# Editing a nanobody against a BolA family regulator

The target is a BolA family transcriptional regulator from Enterobacterales.

Target sequence: MKNSEIQKLLMTSLPLDKVYVDSDDNHHFKIVAIGEIFNKLNYVQKQQLIYQPLAKYISDQTIHAVSIKTYTPKEWSYNKKLM

Starting nanobody, numbered sequentially along the chain: QVQLVESGGGLVQAGGSLRLSCAVSGRTSSIDIVGWFRQAPGKEREFVAGIDWSSGSSYVADSAKGRFTISRDNAKNSVYLQMDSLKPEDTALYYCAAFILPRSSSGRSSTLQKYWGQGTQVTVSS

All structures and binding effects here are computed predictions, not measurements.

## 1. What do proline, lysine and glutamate do in CDR1 and CDR3?

The nanobody's Ile33 goes to Pro, Arg103 to Lys and Thr111 to Glu. Ile33, in CDR1, rests on target Ile37, while the two CDR3 residues graze Gln45 and Gln52, respectively.

Result: The modelled interface deteriorates sharply, leaving no reliable binding orientation. Proline may distort CDR1, but the edits cannot be separated.

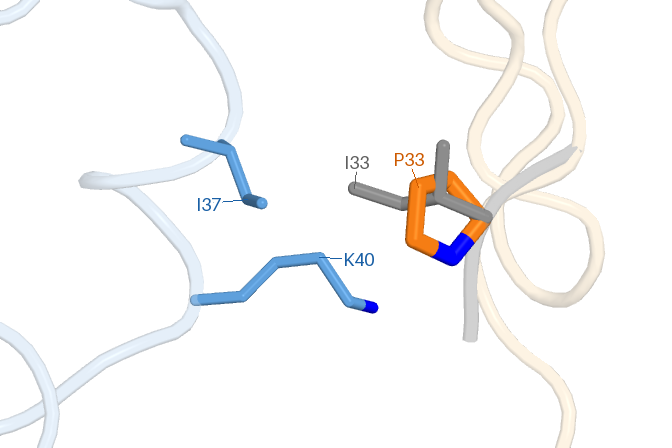
Ile33 to Pro, overlaid on the earlier pose near target Ile37 and Lys40, with the old side chain gray, the new one orange and target residues blue. In every panel, a dashed line is a polar contact in that particular model; the description keeps to bonds found in a majority of the models.

## 2. What happens when two serines are replaced?

This variant changes Ser58 to Asp in CDR2 and Ser110 to Phe in CDR3. Ser58 has no lasting target contact, and Ser110 only brushes Gln48.

Result: The pair is predicted to strengthen binding and becomes the baseline. Phe110 lies against target Leu41, Gln45, Gln48 and Leu49, while Asp58 finds no steady partner. The ring plausibly buries a greasy patch that serine cannot cover, though it is not tested alone.

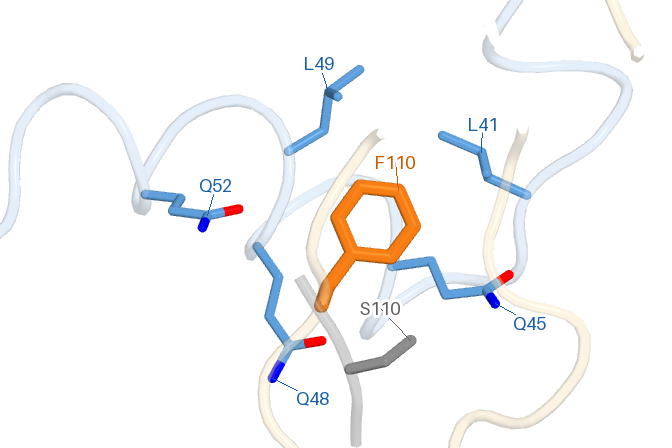
Ser110 to Phe beside target Leu41, Gln45, Gln48 and Leu49.

## 3. How do two leucines and a tyrosine fare?

The edits are Ile33 to Leu, Phe99 to Tyr and Thr111 to Leu. Ile33 now touches target Ile37 and Lys40, CDR3's Phe99 sits on Pro15, and Thr111 skims Gln52.

Result: This combination is expected to hurt badly, and its placement is uncertain. Altered branching at 33 or an added hydroxyl at 99 could disturb a close fit.

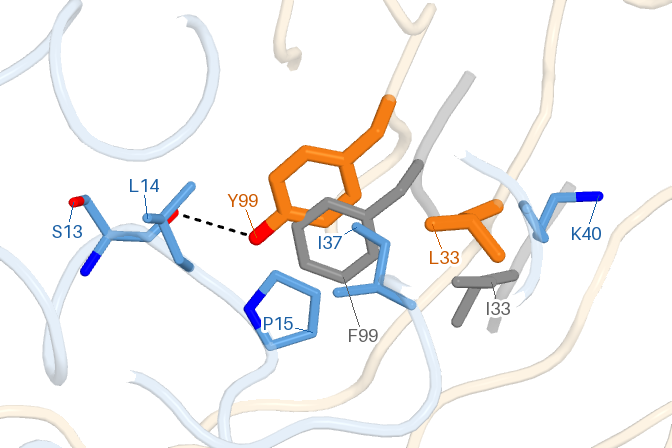
Phe99 to Tyr and Ile33 to Leu near target Pro15, Ile37 and Lys40.

## 4. Can threonine stand in at position 99?

The only edit is Phe99 to Thr, replacing the ring that meets target Pro15.

Result: Binding is predicted to weaken greatly, with no dependable pose. Aromatic faces pair well with proline rings, and a small, polar threonine probably cannot supply that surface.

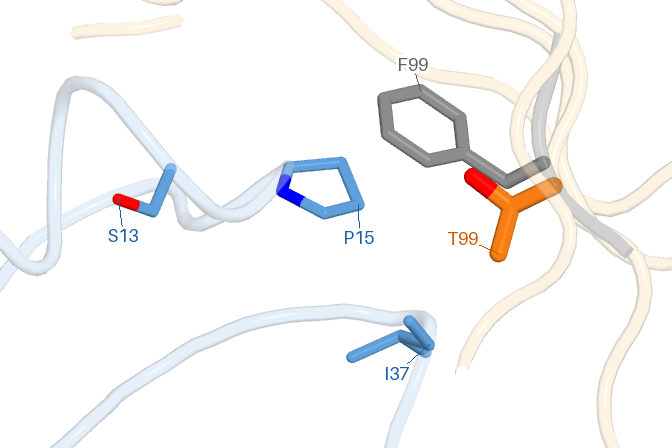
Phe99 to Thr beside target Ser13, Pro15 and Ile37.

## 5. How does CDR3 respond to tyrosine and asparagine?

Here Leu101 goes to Tyr and Arg108 to Asn. Leu101 nestles against target Ile37, Lys40 and Leu41, whereas Arg108 lightly meets Gln48.

Result: The variant is predicted to be highly damaging and has no trustworthy docking position. Tyrosine may be too bulky here, although Asn108 could contribute.

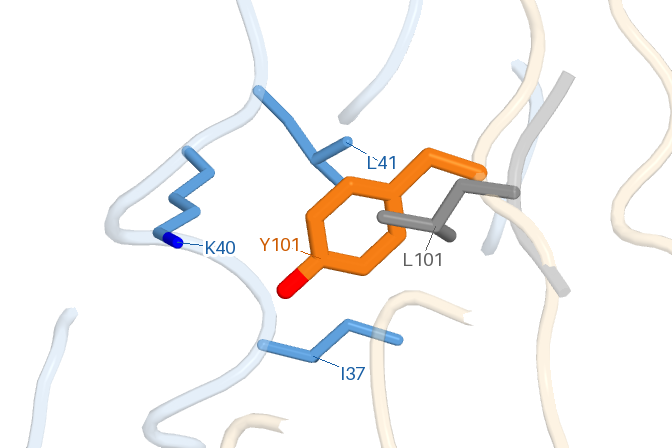
Leu101 to Tyr near target Ile37, Lys40 and Leu41.

## 6. What if phenylalanine and leucine trade places?

In CDR3, Phe110 goes to Leu and Leu112 to Phe. Phe110 covers the target patch from Leu41 to Leu49, and Leu112 also leans on Leu49.

Result: The modelled interface deteriorates severely, and no clear pose emerges. The overall composition is unchanged, so the position of each shape seems to matter.

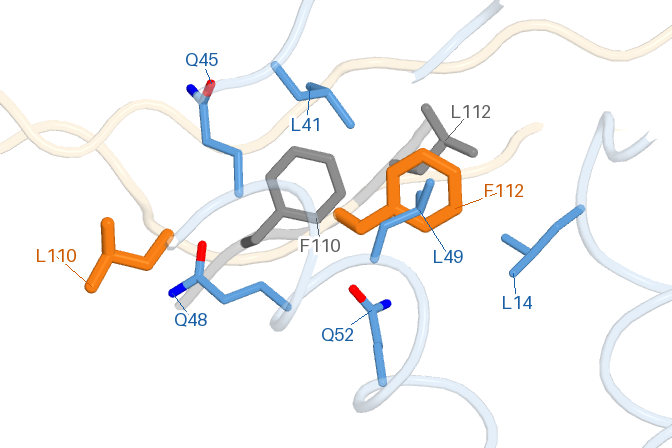
Leu112 to Phe and Phe110 to Leu around target Leu41, Gln45, Gln48 and Leu49.

## 7. What about leucine and tyrosine alongside a proline?

Ile33 to Leu and Phe99 to Tyr return, now with Arg108 to Pro. The original residues meet target Ile37 and Lys40, Pro15, and the edge of Gln48, respectively.

Result: These edits are expected to hurt considerably, leaving the complex unresolved. The resemblance to variant 3 casts suspicion on the shared pair without singling out either member.

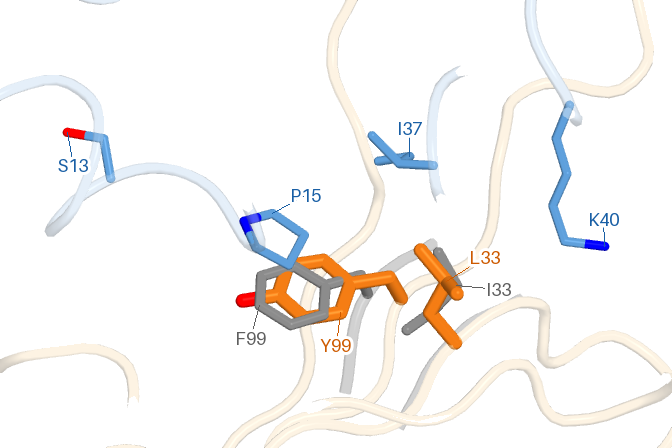
Ile33 to Leu and Phe99 to Tyr with target Pro15, Ile37 and Lys40.

## 8. What comes of editing two aromatic residues?

This variant changes Tyr59 to Leu and Phe110 to Tyr. Tyr59, in CDR2, starts out against target Glu36, and Phe110 lies across Leu41, Gln45, Gln48 and Leu49.

Result: Predicted binding weakens markedly, and the nanobody's orientation is in doubt. A hydroxyl may be costly to bury near the target's leucines, but Leu59 could also be responsible.

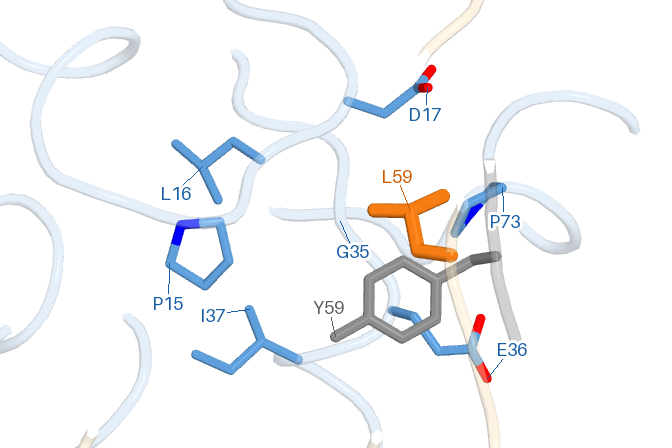
Tyr59 to Leu near target Asp17, Glu36 and Pro73.

## 9. How does one edit in each CDR play out?

The edits are Ile33 to Asn, Ser57 to Asn and Phe99 to Ile. Ile33 contacts target Ile37 and Lys40, Ser57 grazes Glu36, and Phe99 covers Pro15.

Result: The trio is predicted to be very damaging, with no convincing arrangement of the chains. Making 33 polar while removing the ring at 99 likely erodes nonpolar packing.

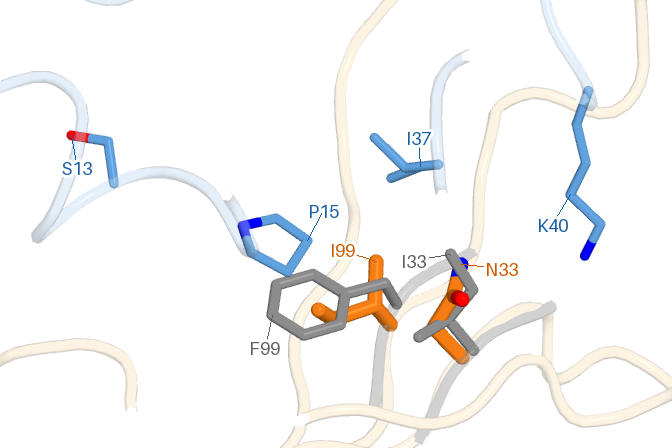
Ile33 to Asn and Phe99 to Ile near target Pro15, Ile37 and Lys40.

## 10. What do glycine at 52 and asparagine at 111 change?

The nanobody's Asp52 goes to Gly and Thr111 to Asn. Asp52, in CDR2, forms a salt bridge with target Lys40, while Thr111 brushes target Gln52.

Result: The pair is expected to hurt, though less than the earlier setbacks, and the pose is uncertain. Losing the charge pairing is a plausible cause.

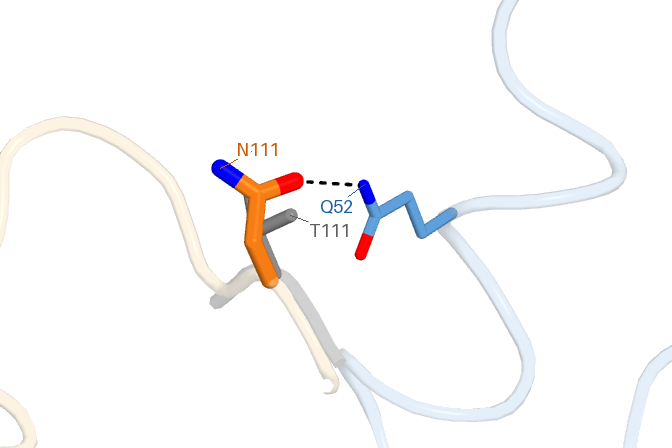
Thr111 to Asn beside target Gln52.

## 11. What follows a shorter side chain and a charge reversal?

Ile33 goes to Val and CDR3's Lys114 to Glu. Ile33 sits against target Ile37 and Lys40, and Lys114 skims Ser13 and Leu14.

Result: The modelled interface deteriorates greatly and cannot be placed reliably. Valine may lack reach, or the reversed charge may unsettle CDR3; the contacts do not say which.

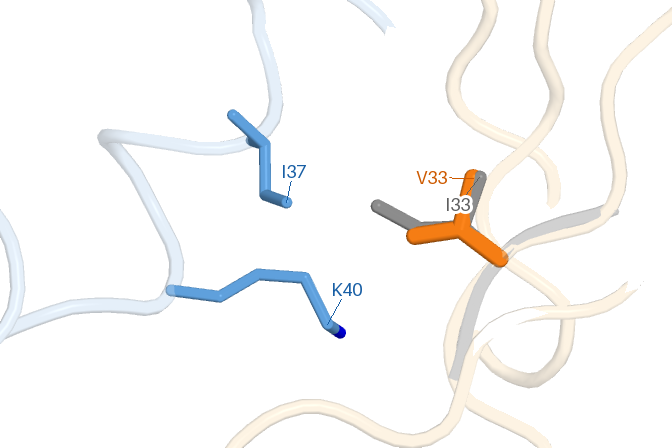
Ile33 to Val, overlaid on the earlier pose near target Ile37 and Lys40.

## 12. How do aspartate at 55 and phenylalanine at 101 fit?

This variant changes Ser55 to Asp and Leu101 to Phe. Ser55, in CDR2, has no consistent partner, while Leu101 touches target Ile37, Lys40 and Leu41.

Result: Binding is predicted to weaken substantially, without a credible pose. As in variant 5, a ring at 101 may crowd the site, though again it comes with another edit.

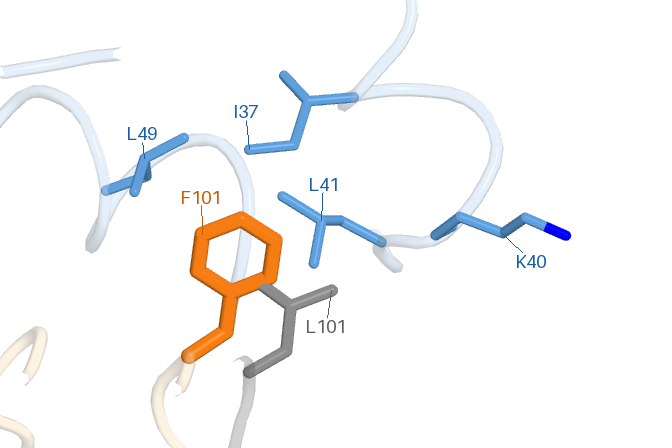
Leu101 to Phe among target Ile37, Lys40, Leu41 and Leu49.

## 13. What does valine do at position 101?

The single edit, Leu101 to Val, shortens the side chain facing target Ile37, Lys40 and Leu41.

Result: Valine is predicted to be advantageous and joins the baseline. It keeps only the Leu41 contact, while the nanobody's Ile33 leaves Lys40 and gains Pro15 and Glu36. Less bulk may let the surfaces settle together, which would also fit both aromatic variants.

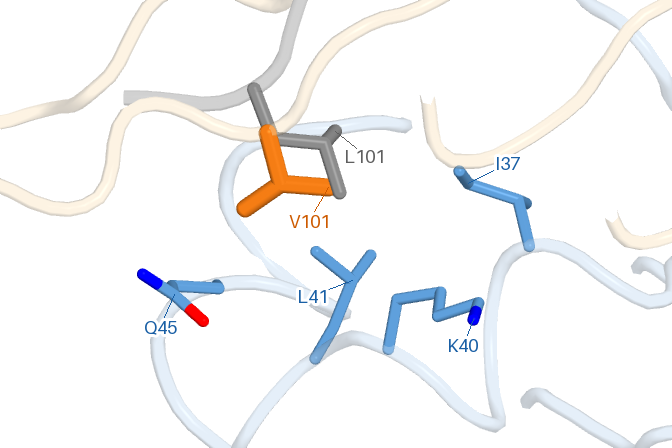
Leu101 to Val near target Ile37, Lys40 and Leu41.

## 14. How do methionine, leucine and glycine combine?

The edits are Ile33 to Met, Phe99 to Leu and, in CDR3, Ser109 to Gly. Ile33 touches target Pro15, Glu36 and Ile37, Phe99 shares Pro15, and Ser109 grazes Gln48.

Result: This set is expected to hurt severely, with no well-defined complex. Positions 33 and 99 stay hydrophobic, so their shapes may matter, though glycine could also loosen the loop.

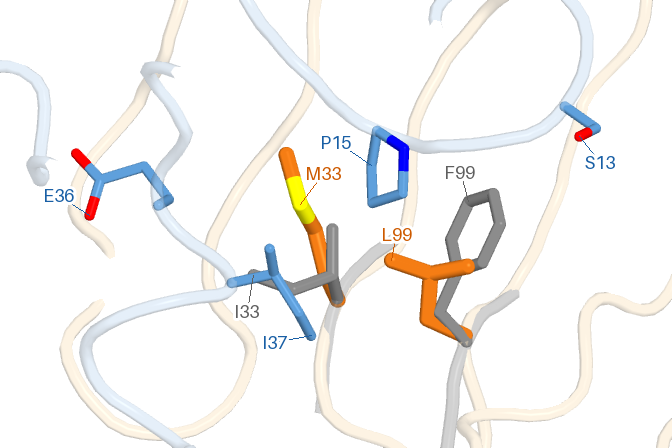
Ile33 to Met and Phe99 to Leu, overlaid on the earlier pose near target Pro15, Glu36 and Ile37.

## 15. What happens when CDR2 is reshaped?

Ser54 goes to Gly, Asp58 to Phe and Tyr59 to Gly. Ser54 brushes target Lys40, Asp58 lies just at the edge of Glu36, and Tyr59 now rests on Asp17 and Pro73.

Result: The modelled interface improves, and all three edits enter the baseline. Phe58 makes a backbone hydrogen bond to target Glu36, while Ser57 loses its bond to that residue. Gly54 has no steady contact and Gly59 only faint ones. Removing an acid near Glu36 and freeing the backbone may both help.

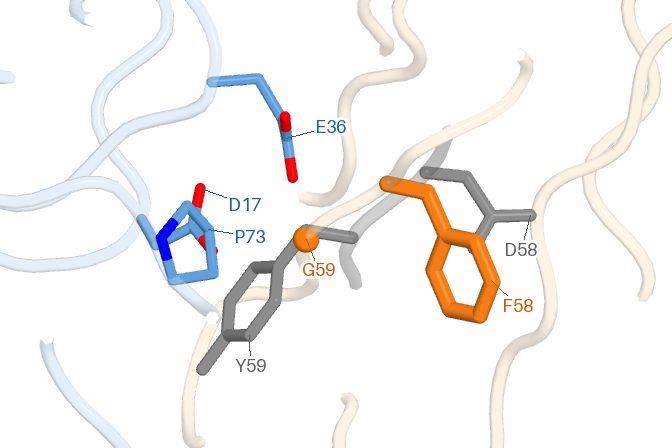
Tyr59 to Gly and Asp58 to Phe near target Asp17, Glu36 and Pro73.

## 16. What do two glycines and a proline bring?

This variant changes Asp32 to Gly, Ser57 to Pro and Ser109 to Gly. Asp32, in CDR1, lies against target Lys40 and forms a salt bridge with it. The serines skim Glu36 and Gln48, respectively.

Result: The combination is predicted to be strongly damaging. Gly32 hardly reaches Lys40, and the other new residues have no lasting contacts. Phe58 gains packing against target Glu36, but framework Phe37 loses Thr12. The missing salt bridge is a likely contributor.

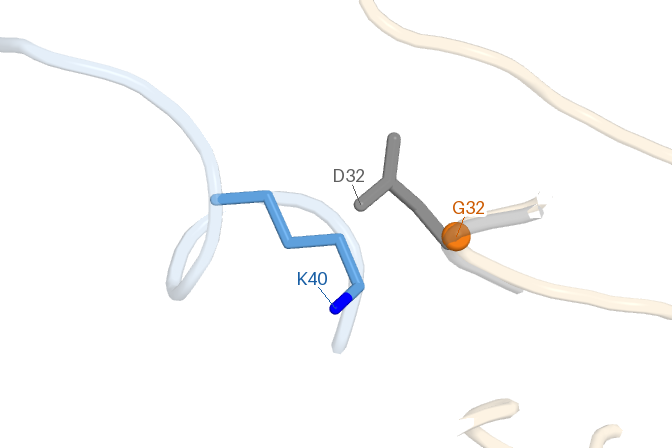
Asp32 to Gly beside target Lys40.

## 17. How do three glutamines behave?

The edits are Asp32 to Gln, Phe110 to Gln and Lys114 to Gln. Asp32 pairs with target Lys40, Phe110 covers Leu41, Gln45, Gln48 and Leu49, and Lys114 grazes Ser13 and Leu14.

Result: Predicted binding weakens sharply. The glutamines make only glancing contacts, and the salt bridges from both Asp32 and Asp52 to target Lys40 disappear. Neutral, polar glutamine probably replaces neither the charge nor the greasy ring.

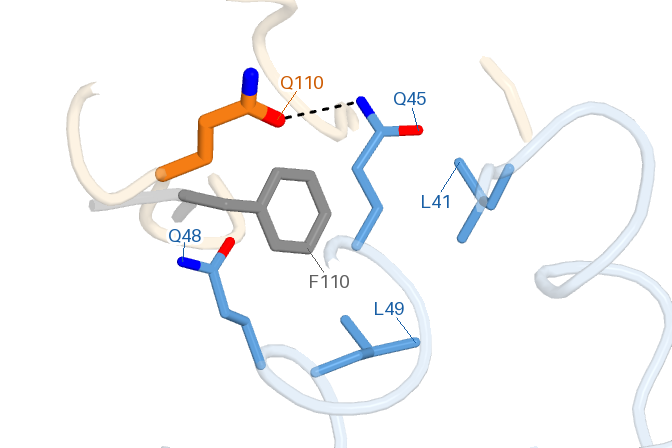
Phe110 to Gln near target Leu41, Gln45, Gln48 and Leu49.

## What this target wants from a binder

The best design is variant 15, which carries Ser54 to Gly, Ser58 to Phe, Tyr59 to Gly, Leu101 to Val and Ser110 to Phe. It has a confidently modelled interface and is predicted to bind far better than the start.

Final sequence: QVQLVESGGGLVQAGGSLRLSCAVSGRTSSIDIVGWFRQAPGKEREFVAGIDWGSGSFGVADSAKGRFTISRDNAKNSVYLQMDSLKPEDTALYYCAAFIVPRSSSGRSFTLQKYWGQGTQVTVSS

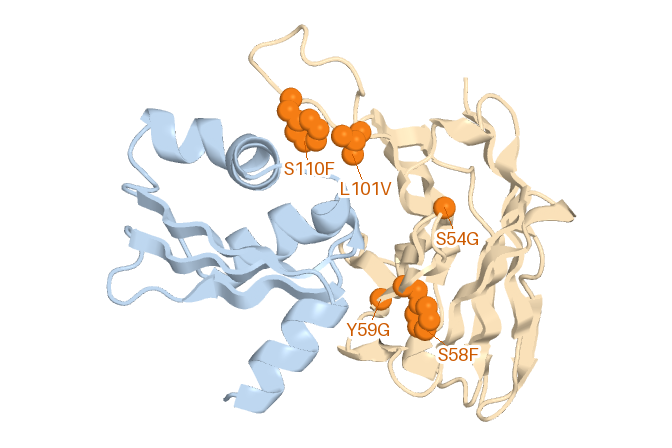
The final complex, with the target pale blue, the nanobody pale orange and side chains that differ from the start as orange spheres.

The predictions favor closely fitted nonpolar side chains on the nanobody: Phe99 and Ile33 around target Pro15, a compact Val101 against Leu41, and Phe110 with Leu112 over Leu49. They also favor acids at 32 and 52 to pair with target Lys40, and a CDR2 whose backbone can reach Glu36.

The framework contributes too. Phe37, Arg45, Phe47, Val60 and Trp116 line the target stretch from Thr12 to Asp17, and Asp62 forms a salt bridge with target Lys18.

The predictions argue against rings at 101, polar groups at 110, removing either Lys40 partner, and replacing Ile33 or Phe99, even conservatively. Only the edits Phe99 to Thr and Leu101 to Val are tested alone, so the other preferences are inferred from combinations.